# Mutating a nanobody against a Brevundimonas DUF6894 protein

The target is a DUF6894 domain-containing protein from Brevundimonas.

Target sequence: MSGYRLKLGVAGVDERLQLTAVDDNAARRQALLTMGDMLRDQAFRGDYGAALDLVVLNAGGDIVYEIHVTVT

Starting nanobody, numbered sequentially rather than by an antibody scheme: EVQLQASGGGFVQPGGSLRLSCAASGAISNLRIMGWFRQAPGKEREFVSAINVGGDGIHYYADSVKGRFTISRDNSKNTVYLQMNSLRAEDTATYYCAWAPSLLSLRGDPYWGQGTQVTVSS

Folding the sequences together gives this model.
């Protein structure tokens, strides 16, 4: 199991979380599932305008995945 | 209505271990993530760990507890556990469990349980 870092950006506030995955593909899948839950949450709350950003970094600090949701 | 019952706090020496439990009941069908937060006297409540209670069981940890704390779940009991190893004095705090639809709501307006005290001291 490798250590990954998840950077979550909501309304200009960044949070850094540790995420454990067996490899890059597992980390990418977990990031997508995390974003999916957040989008579902926004939909049920009626909060249609918030931009969401989610970046996955490996242990070496390299970006291995990015998800950016923009609402216009 | 969601009710959260946290337990397992106590007094322990540095280097010791404790296991916290948080049992959820009520209208929990739309709650997909559960987390632990802690608050020491005079400090802001801070995120500790979270786990998705559906799907793949994705885990999240704060940097300060990675490698020492392990979050787990028992869905048959609607209960989440926090195994705390290698405890340090700075882990002393009231620990709160929380439940929410996503990581977004967990940081915003989650359902909160009662606190359980963890004290790490010689």
């Amino acid at each position: 199991m490798s250590g990954y870092r998840l950077k979550l950006g909501v309304a200009g506030v960044d949070e850094r979380l540790q995420l454990t995955a067996v490899d890059d593909n597992a980390a990418r899948r977990q990031a997508l599932l995390t974003m999916g839950d957040m989008l579902r949450d926004q939909a049920f709350r009626g909060d249609y305008g918030a931009a969401l950003d989610l970046v996955v970094l490996n242990a070496g600090g390299d970006i291995v995945y990015e998800i950016h949701v923009t609402v216009t | 209505e969601v009710q959260l019952q946290a337990s397992g706090g106590g007094f322990v020496q540095p280097g010791g271990s404790l296991r916290l439990s948080c049992a959820a009941s009520g209208a929990i069908s739309n709650l997909r993530i559960m987390g632990w937060f802690r608050q020491a006297p005079g400090k802001e409540r801070e995120f500790v760990s979270a786990i998705n209670v559906g799907g793949d069981g994705i885990h999240y940890y704060a940097d300060s507890v990675k490698g020492r704390f392990t979050i787990s779940r028992d869905n048959s009991k609607n209960t989440v556990y926090l195994q705390m190893n290698s405890l340090r004095a700075e882990d002393t705090a009231t620990y709160y469990c929380a439940w929410a639809p996503s990581l977004l709501s967990l940081r915003g307006d989650p359902y909160w349980g009662q606190g359980t005290q963890v004290t790490v001291s010689s």

All structures here, and the effect of every mutation, are computed predictions rather than measurements.

## Round 1: S102N

With S102N, in CDR3, predicted affinity decreases sharply. The serine nestles against D37, M38 and D41 on a target helix and hydrogen-bonds to D41. With asparagine, the nanobody cannot be placed reliably. Asparagine can also form hydrogen bonds, so its extra bulk is a plausible cause. The starting design remains the parent sequence.

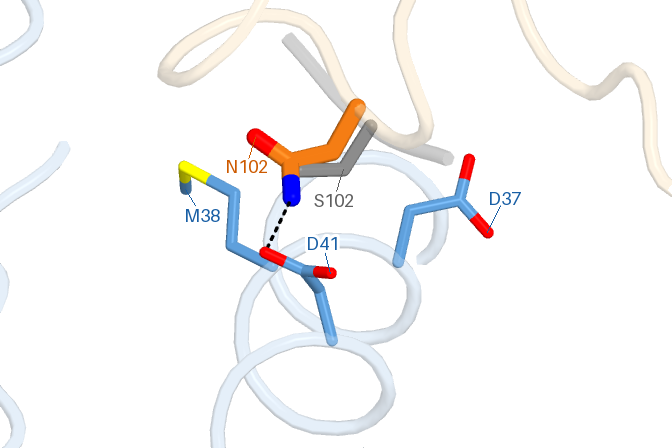
S102N beside target D37, M38 and D41, with the old side chain in gray, the new one in orange and target residues in blue. Throughout, dashed lines are the polar contacts of just the one model drawn; the description keeps to bonds found in a majority of the models.

## Round 2: L104I

The CDR3 mutation L104I is expected to hurt and is dropped. Leucine rests on the target's hydrophobic V10, M38 and L52 and also reaches Q42. Isoleucine keeps the hydrophobic partners but misses Q42. The two are isomers, so shape probably matters here: isoleucine branches nearer the backbone.

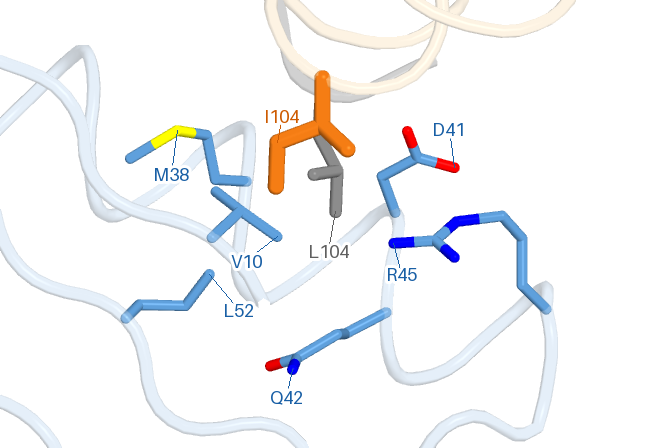
L104I among target V10, M38, Q42 and L52.

## Round 3: S102F

Computed binding goes down steeply with S102F, and serine stays. No trustworthy arrangement of the complex emerges. Phenylalanine has no hydroxyl to offer target D41, and its ring is likely too large for the place serine occupies against the helix.

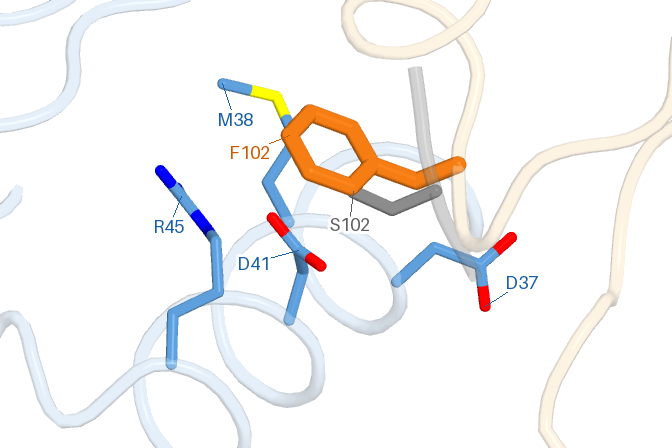
S102F next to target D37, M38, D41 and R45.

## Round 4: L103A

Predicted affinity decreases with L103A in CDR3, so leucine is retained. It lies against L8 and L17 on the target's strands, which alanine only grazes. The binder's framework Y60 also loses contact with target L6 and L19, suggesting that the shorter side chain loosens a wider hydrophobic patch.

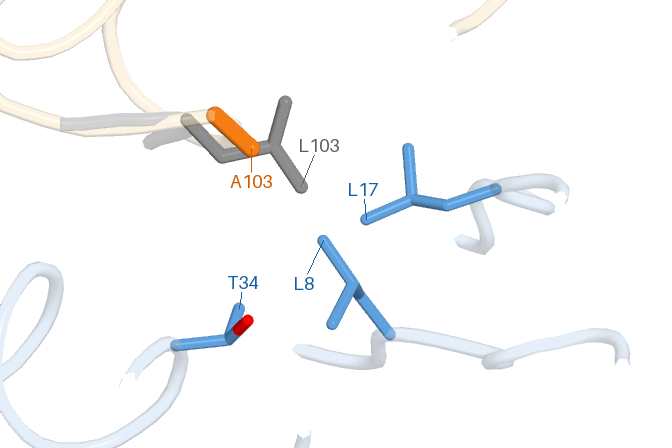
L103A with target L8, L17 and T34.

## Round 5: L103G + S105R

Together, L103G + S105R are expected to hurt badly, and neither is kept. In the parent sequence, L103 covers target L8 and L17, while S105, also in CDR3, holds target D41 through backbone and side-chain hydrogen bonds. The variant has no dependable binding mode. Lost packing, a floppier loop or arginine's bulk could each contribute.

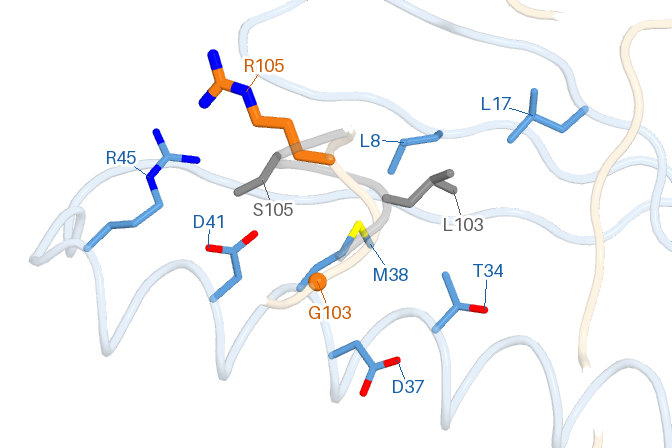
L103G + S105R laid onto the earlier design's pose, near target L8, L17, D41 and R45.

## Round 6: S102P

S102P brings a large decrease in predicted affinity and is discarded. The modelled complex is too uncertain to show new contacts. Proline is compact, but it lacks the hydroxyl that bonds to target D41, and its ring restricts the backbone, which may distort CDR3.

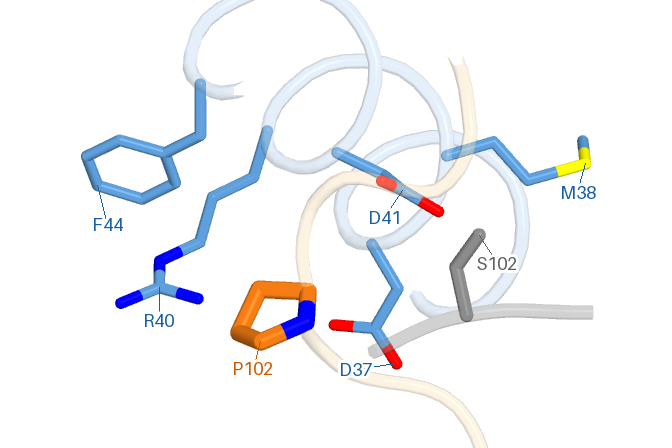
S102P laid onto the earlier design's pose, near target D37, M38 and D41.

## Round 7: R107F

Computed binding goes up with R107F in CDR3. Arginine forms a salt bridge with target E15; phenylalanine gives that up but stays against E15 and also reaches L17. Covering this nonpolar strand surface seems to be worth more than the charge pair.

Elsewhere, binder N30 and K66 gain hydrogen bonds to target R40 and T20, respectively, while binder L103 leaves target L8. R107F enters the parent sequence.

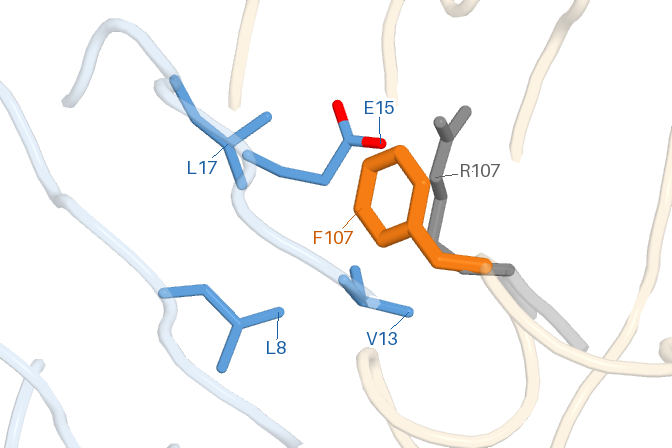
R107F with target L8, V13, E15 and L17.

## Round 8: S105L

S105L is expected to hurt and is not carried forward. Leucine leans on target D41 and R45, but both of serine's hydrogen bonds to D41 disappear. The bonds just gained by binder N30 and K66 go too, as does the contact of binder S102 with target D37. Nonpolar contact appears to be a poor substitute for hydrogen bonding to a carboxylate.

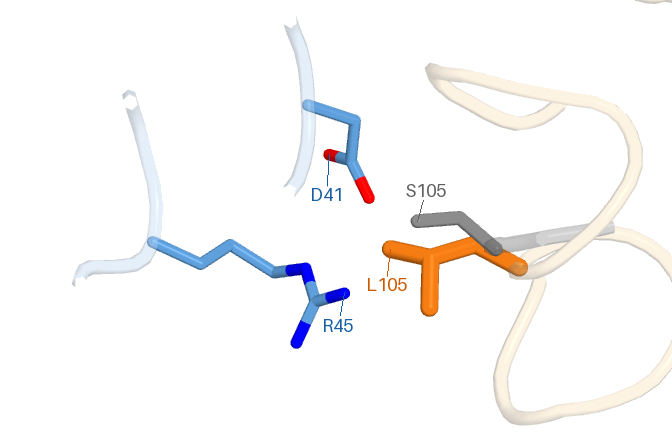
S105L beside target D41 and R45.

## Round 9: I58L + F107L

Predicted affinity decreases for I58L + F107L, leaving the parent sequence as it is. At CDR2 position 58, leucine meets target Q30 and L33 just as isoleucine does. At 107, leucine keeps target E15 but loses L17, and among other shifts binder S105 loses its backbone bond to target D41. Removing the aromatic ring is the more visible change, though neither mutation is tested alone.

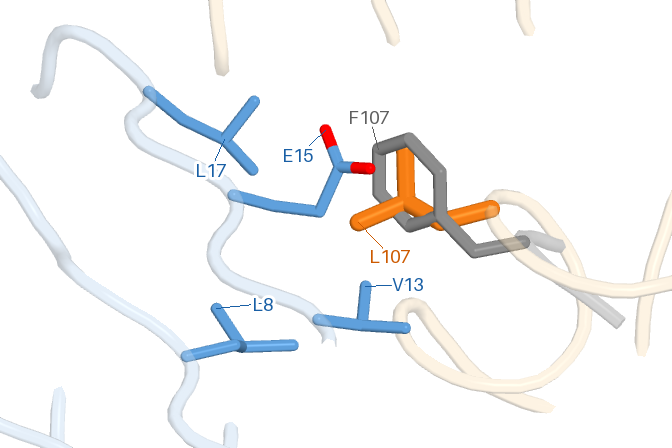
F107L with target L8, V13, E15 and L17.

## Round 10: N30R

N30R, in CDR1, leaves computed binding essentially unchanged and is not adopted. Asparagine hydrogen-bonds to target R40, whereas arginine finds no lasting partner. That bond therefore seems to contribute little, as is common for polar contacts that water can easily replace.

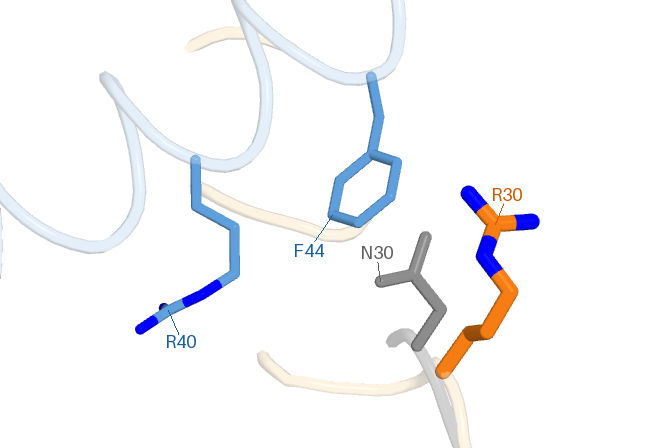
N30R near target R40 and F44.

## Round 11: P101E + L104P

With the CDR3 pair P101E + L104P, computed binding goes far down, and both are dropped. P101 rests on target D41, while glutamate makes no stable contact, perhaps because the two acids repel. Proline at 104 loses target V10 and L52 and sits against T34, D37 and M38 on the helix.

CDR2 contacts rearrange too, with binder I58 trading target L33 for L19. The whole nanobody may be shifting, and either mutation could be responsible.

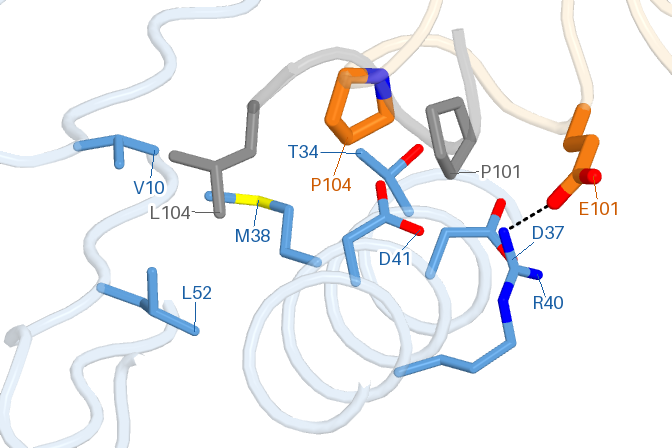
P101E + L104P among target V10, T34, D37, M38, D41 and L52.

## Round 12: S102T + S105L

Predicted affinity decreases greatly with S102T + S105L, so the serines remain. Both hydrogen-bond to target D41, and without them no convincing complex is predicted. S105L alone does less damage in round 8, which implicates S102T in the further loss. Threonine keeps a hydroxyl, so even one added methyl group may crowd this site.

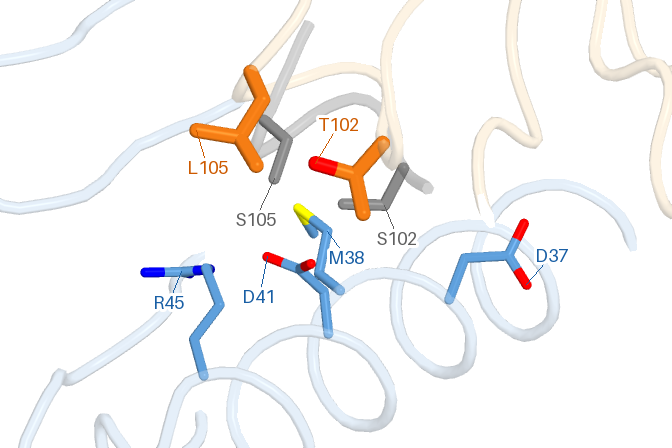
S102T + S105L beside target D37, M38, D41 and R45.

## Round 13: S102K

S102K is expected to hurt severely and is rejected. Lysine might seem a natural partner for target D37 and D41, yet the variant cannot be positioned with any confidence. As with the other replacements for S102, the likely explanation is a snug site suited to serine's size and hydroxyl.

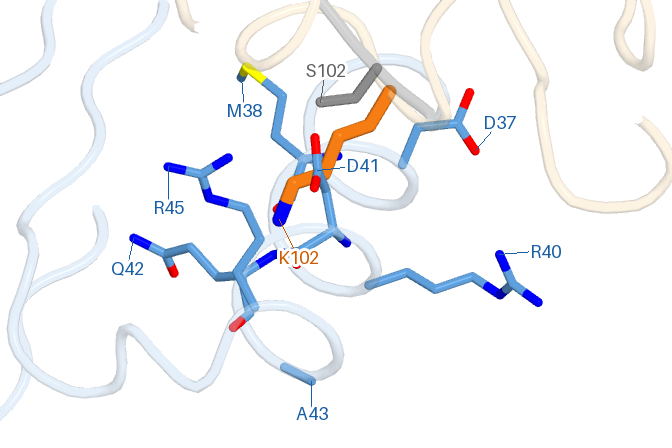
S102K laid onto the earlier design's pose, near target D37, M38 and D41.

## Round 14: D56E + P101R

Predicted affinity increases with D56E + P101R. In the current parent sequence, D56 of CDR2 only brushes target L33. Glutamate, one methylene longer, settles against L33 and forms a salt bridge with target R29, a pairing that aspartate makes in the starting design. Arginine at 101 keeps proline's contact with target D41 and extends to F44.

Either mutation could account for the gain, and both join R107F in the parent sequence.

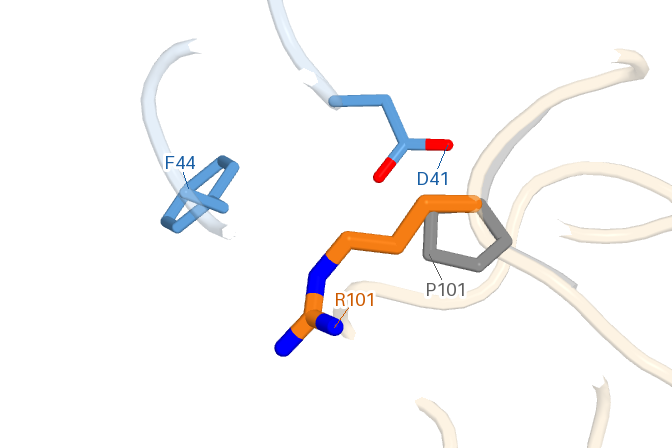
P101R with target D41 and F44.

## Round 15: L104V + S105R

For L104V + S105R, computed binding goes down sharply, and neither is kept. Valine still touches target V10 and M38 but exchanges Q42 for V13. Arginine replaces serine's hydrogen bonds to target D41 with a salt bridge, while coming close to the positive target R45. Binder S102 loses its own bond to D41 as well. Repulsion and the disrupted bonding plausibly outweigh the new bridge, though valine may share the blame.

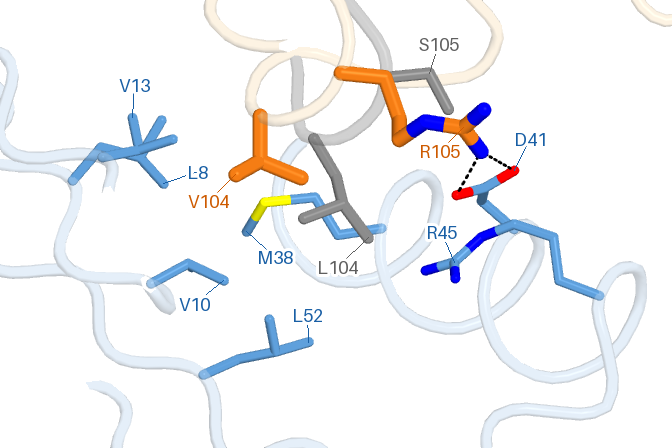
L104V + S105R among target V10, V13, M38, D41 and R45.

## Round 16: L104N

L104N is expected to hurt, so leucine stays. Asparagine remains against target V10 and M38 but loses Q42, and binder S105 gives up its backbone bond to target D41. A polar amide probably pays a price for shedding water beside hydrophobic side chains that cannot hydrogen-bond to it.

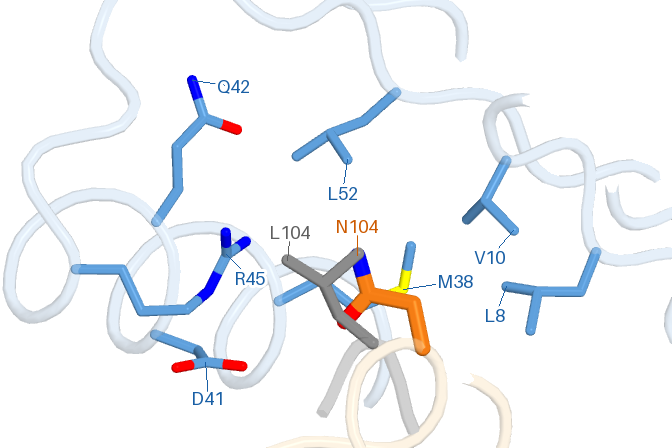
L104N with target V10, M38, D41 and Q42.

## Round 17: S105D

Computed binding goes down with S105D, which is set aside. Aspartate gains a salt bridge to target R45, but it forfeits serine's hydrogen bonds to target D41 and puts a negative charge beside that acid. With opposite charges so near each other on the helix, either charge at 105 seems to attract one and repel the other.

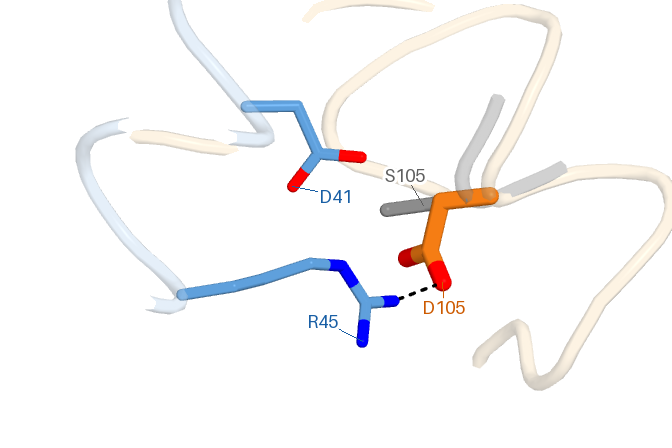
S105D beside target D41 and R45.

## Round 18: N30G + R101A

Predicted affinity holds about steady with N30G + R101A, and the parent sequence is unchanged. N30 only skims target R40 and F44, and glycine makes no persistent contact. Alanine at 101 keeps target D41 but loses F44. Unless the two mutations offset each other, arginine's reach to F44 matters little, which hints that D56E may have supplied the gain in round 14.

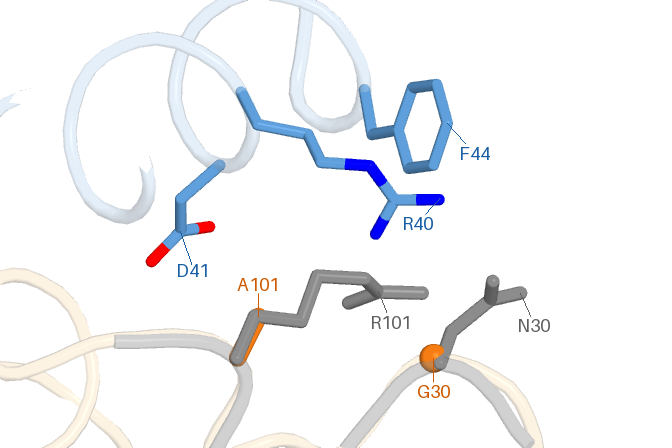
N30G + R101A near target R40, D41 and F44.

## Round 19: N52R

N52R, in CDR2, is expected to help and is kept. Asparagine's hydrogen bond to target D37 becomes a salt bridge, and the added charge attraction is a likely source of the gain. The framework adjusts too: binder Y61 now touches target T20, and binder K66 moves its hydrogen bond from T20 to the backbone of target L19.

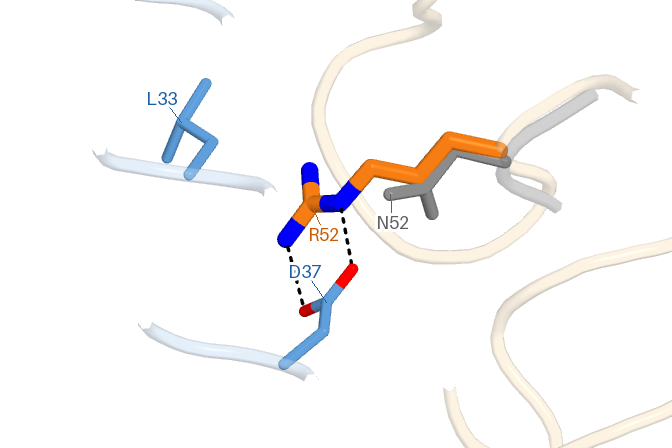
N52R with target L33 and D37.

## The resulting design

The best design carries N52R + D56E + P101R + R107F. Its predicted affinity is far higher than that of the starting nanobody, and its interface is modelled with confidence.

Final sequence: EVQLQASGGGFVQPGGSLRLSCAASGAISNLRIMGWFRQAPGKEREFVSAIRVGGEGIHYYADSVKGRFTISRDNSKNTVYLQMNSLRAEDTATYYCAWARSLLSLFGDPYWGQGTQVTVSS

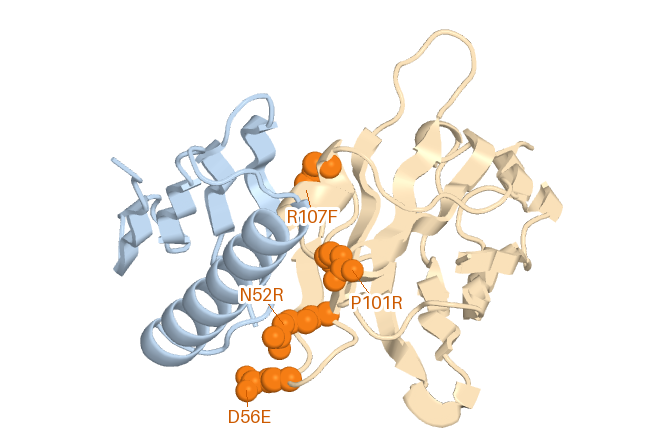
The whole final complex, with the target in pale blue, the binder in pale orange and the side chains of N52R + D56E + P101R + R107F as orange spheres.

## What this target wants from a binder

The predictions favor a CDR3 that grips the target's helix with small polar groups and covers the neighboring strands with hydrophobic ones. Binder positions 102 and 105 do best as serines, hydrogen-bonded to target D41. Leucine is preferred at 103, against target L17, and at 104, against target V10 and M38. Phenylalanine suits 107, where it ends up spanning target L8, V13, E15 and L17.

In CDR2, the predictions favor complementary charges: arginine at 52 for target D37 and, less certainly, glutamate at 56 for target R29. Binder I58 and the framework residues F47, Y60, Y61, D63 and K66 extend the interface, though no round isolates their contributions. Binder position 30 appears tolerant, and 101 seems to accept proline, arginine or alanine.

The changes to avoid, on these predictions, are replacing S102, putting a bulky or charged residue at 105, shortening L103, and giving 104 a polar side chain, a β-branched one or proline. A new salt bridge does not appear to repay the loss of the serine hydrogen bonds to target D41.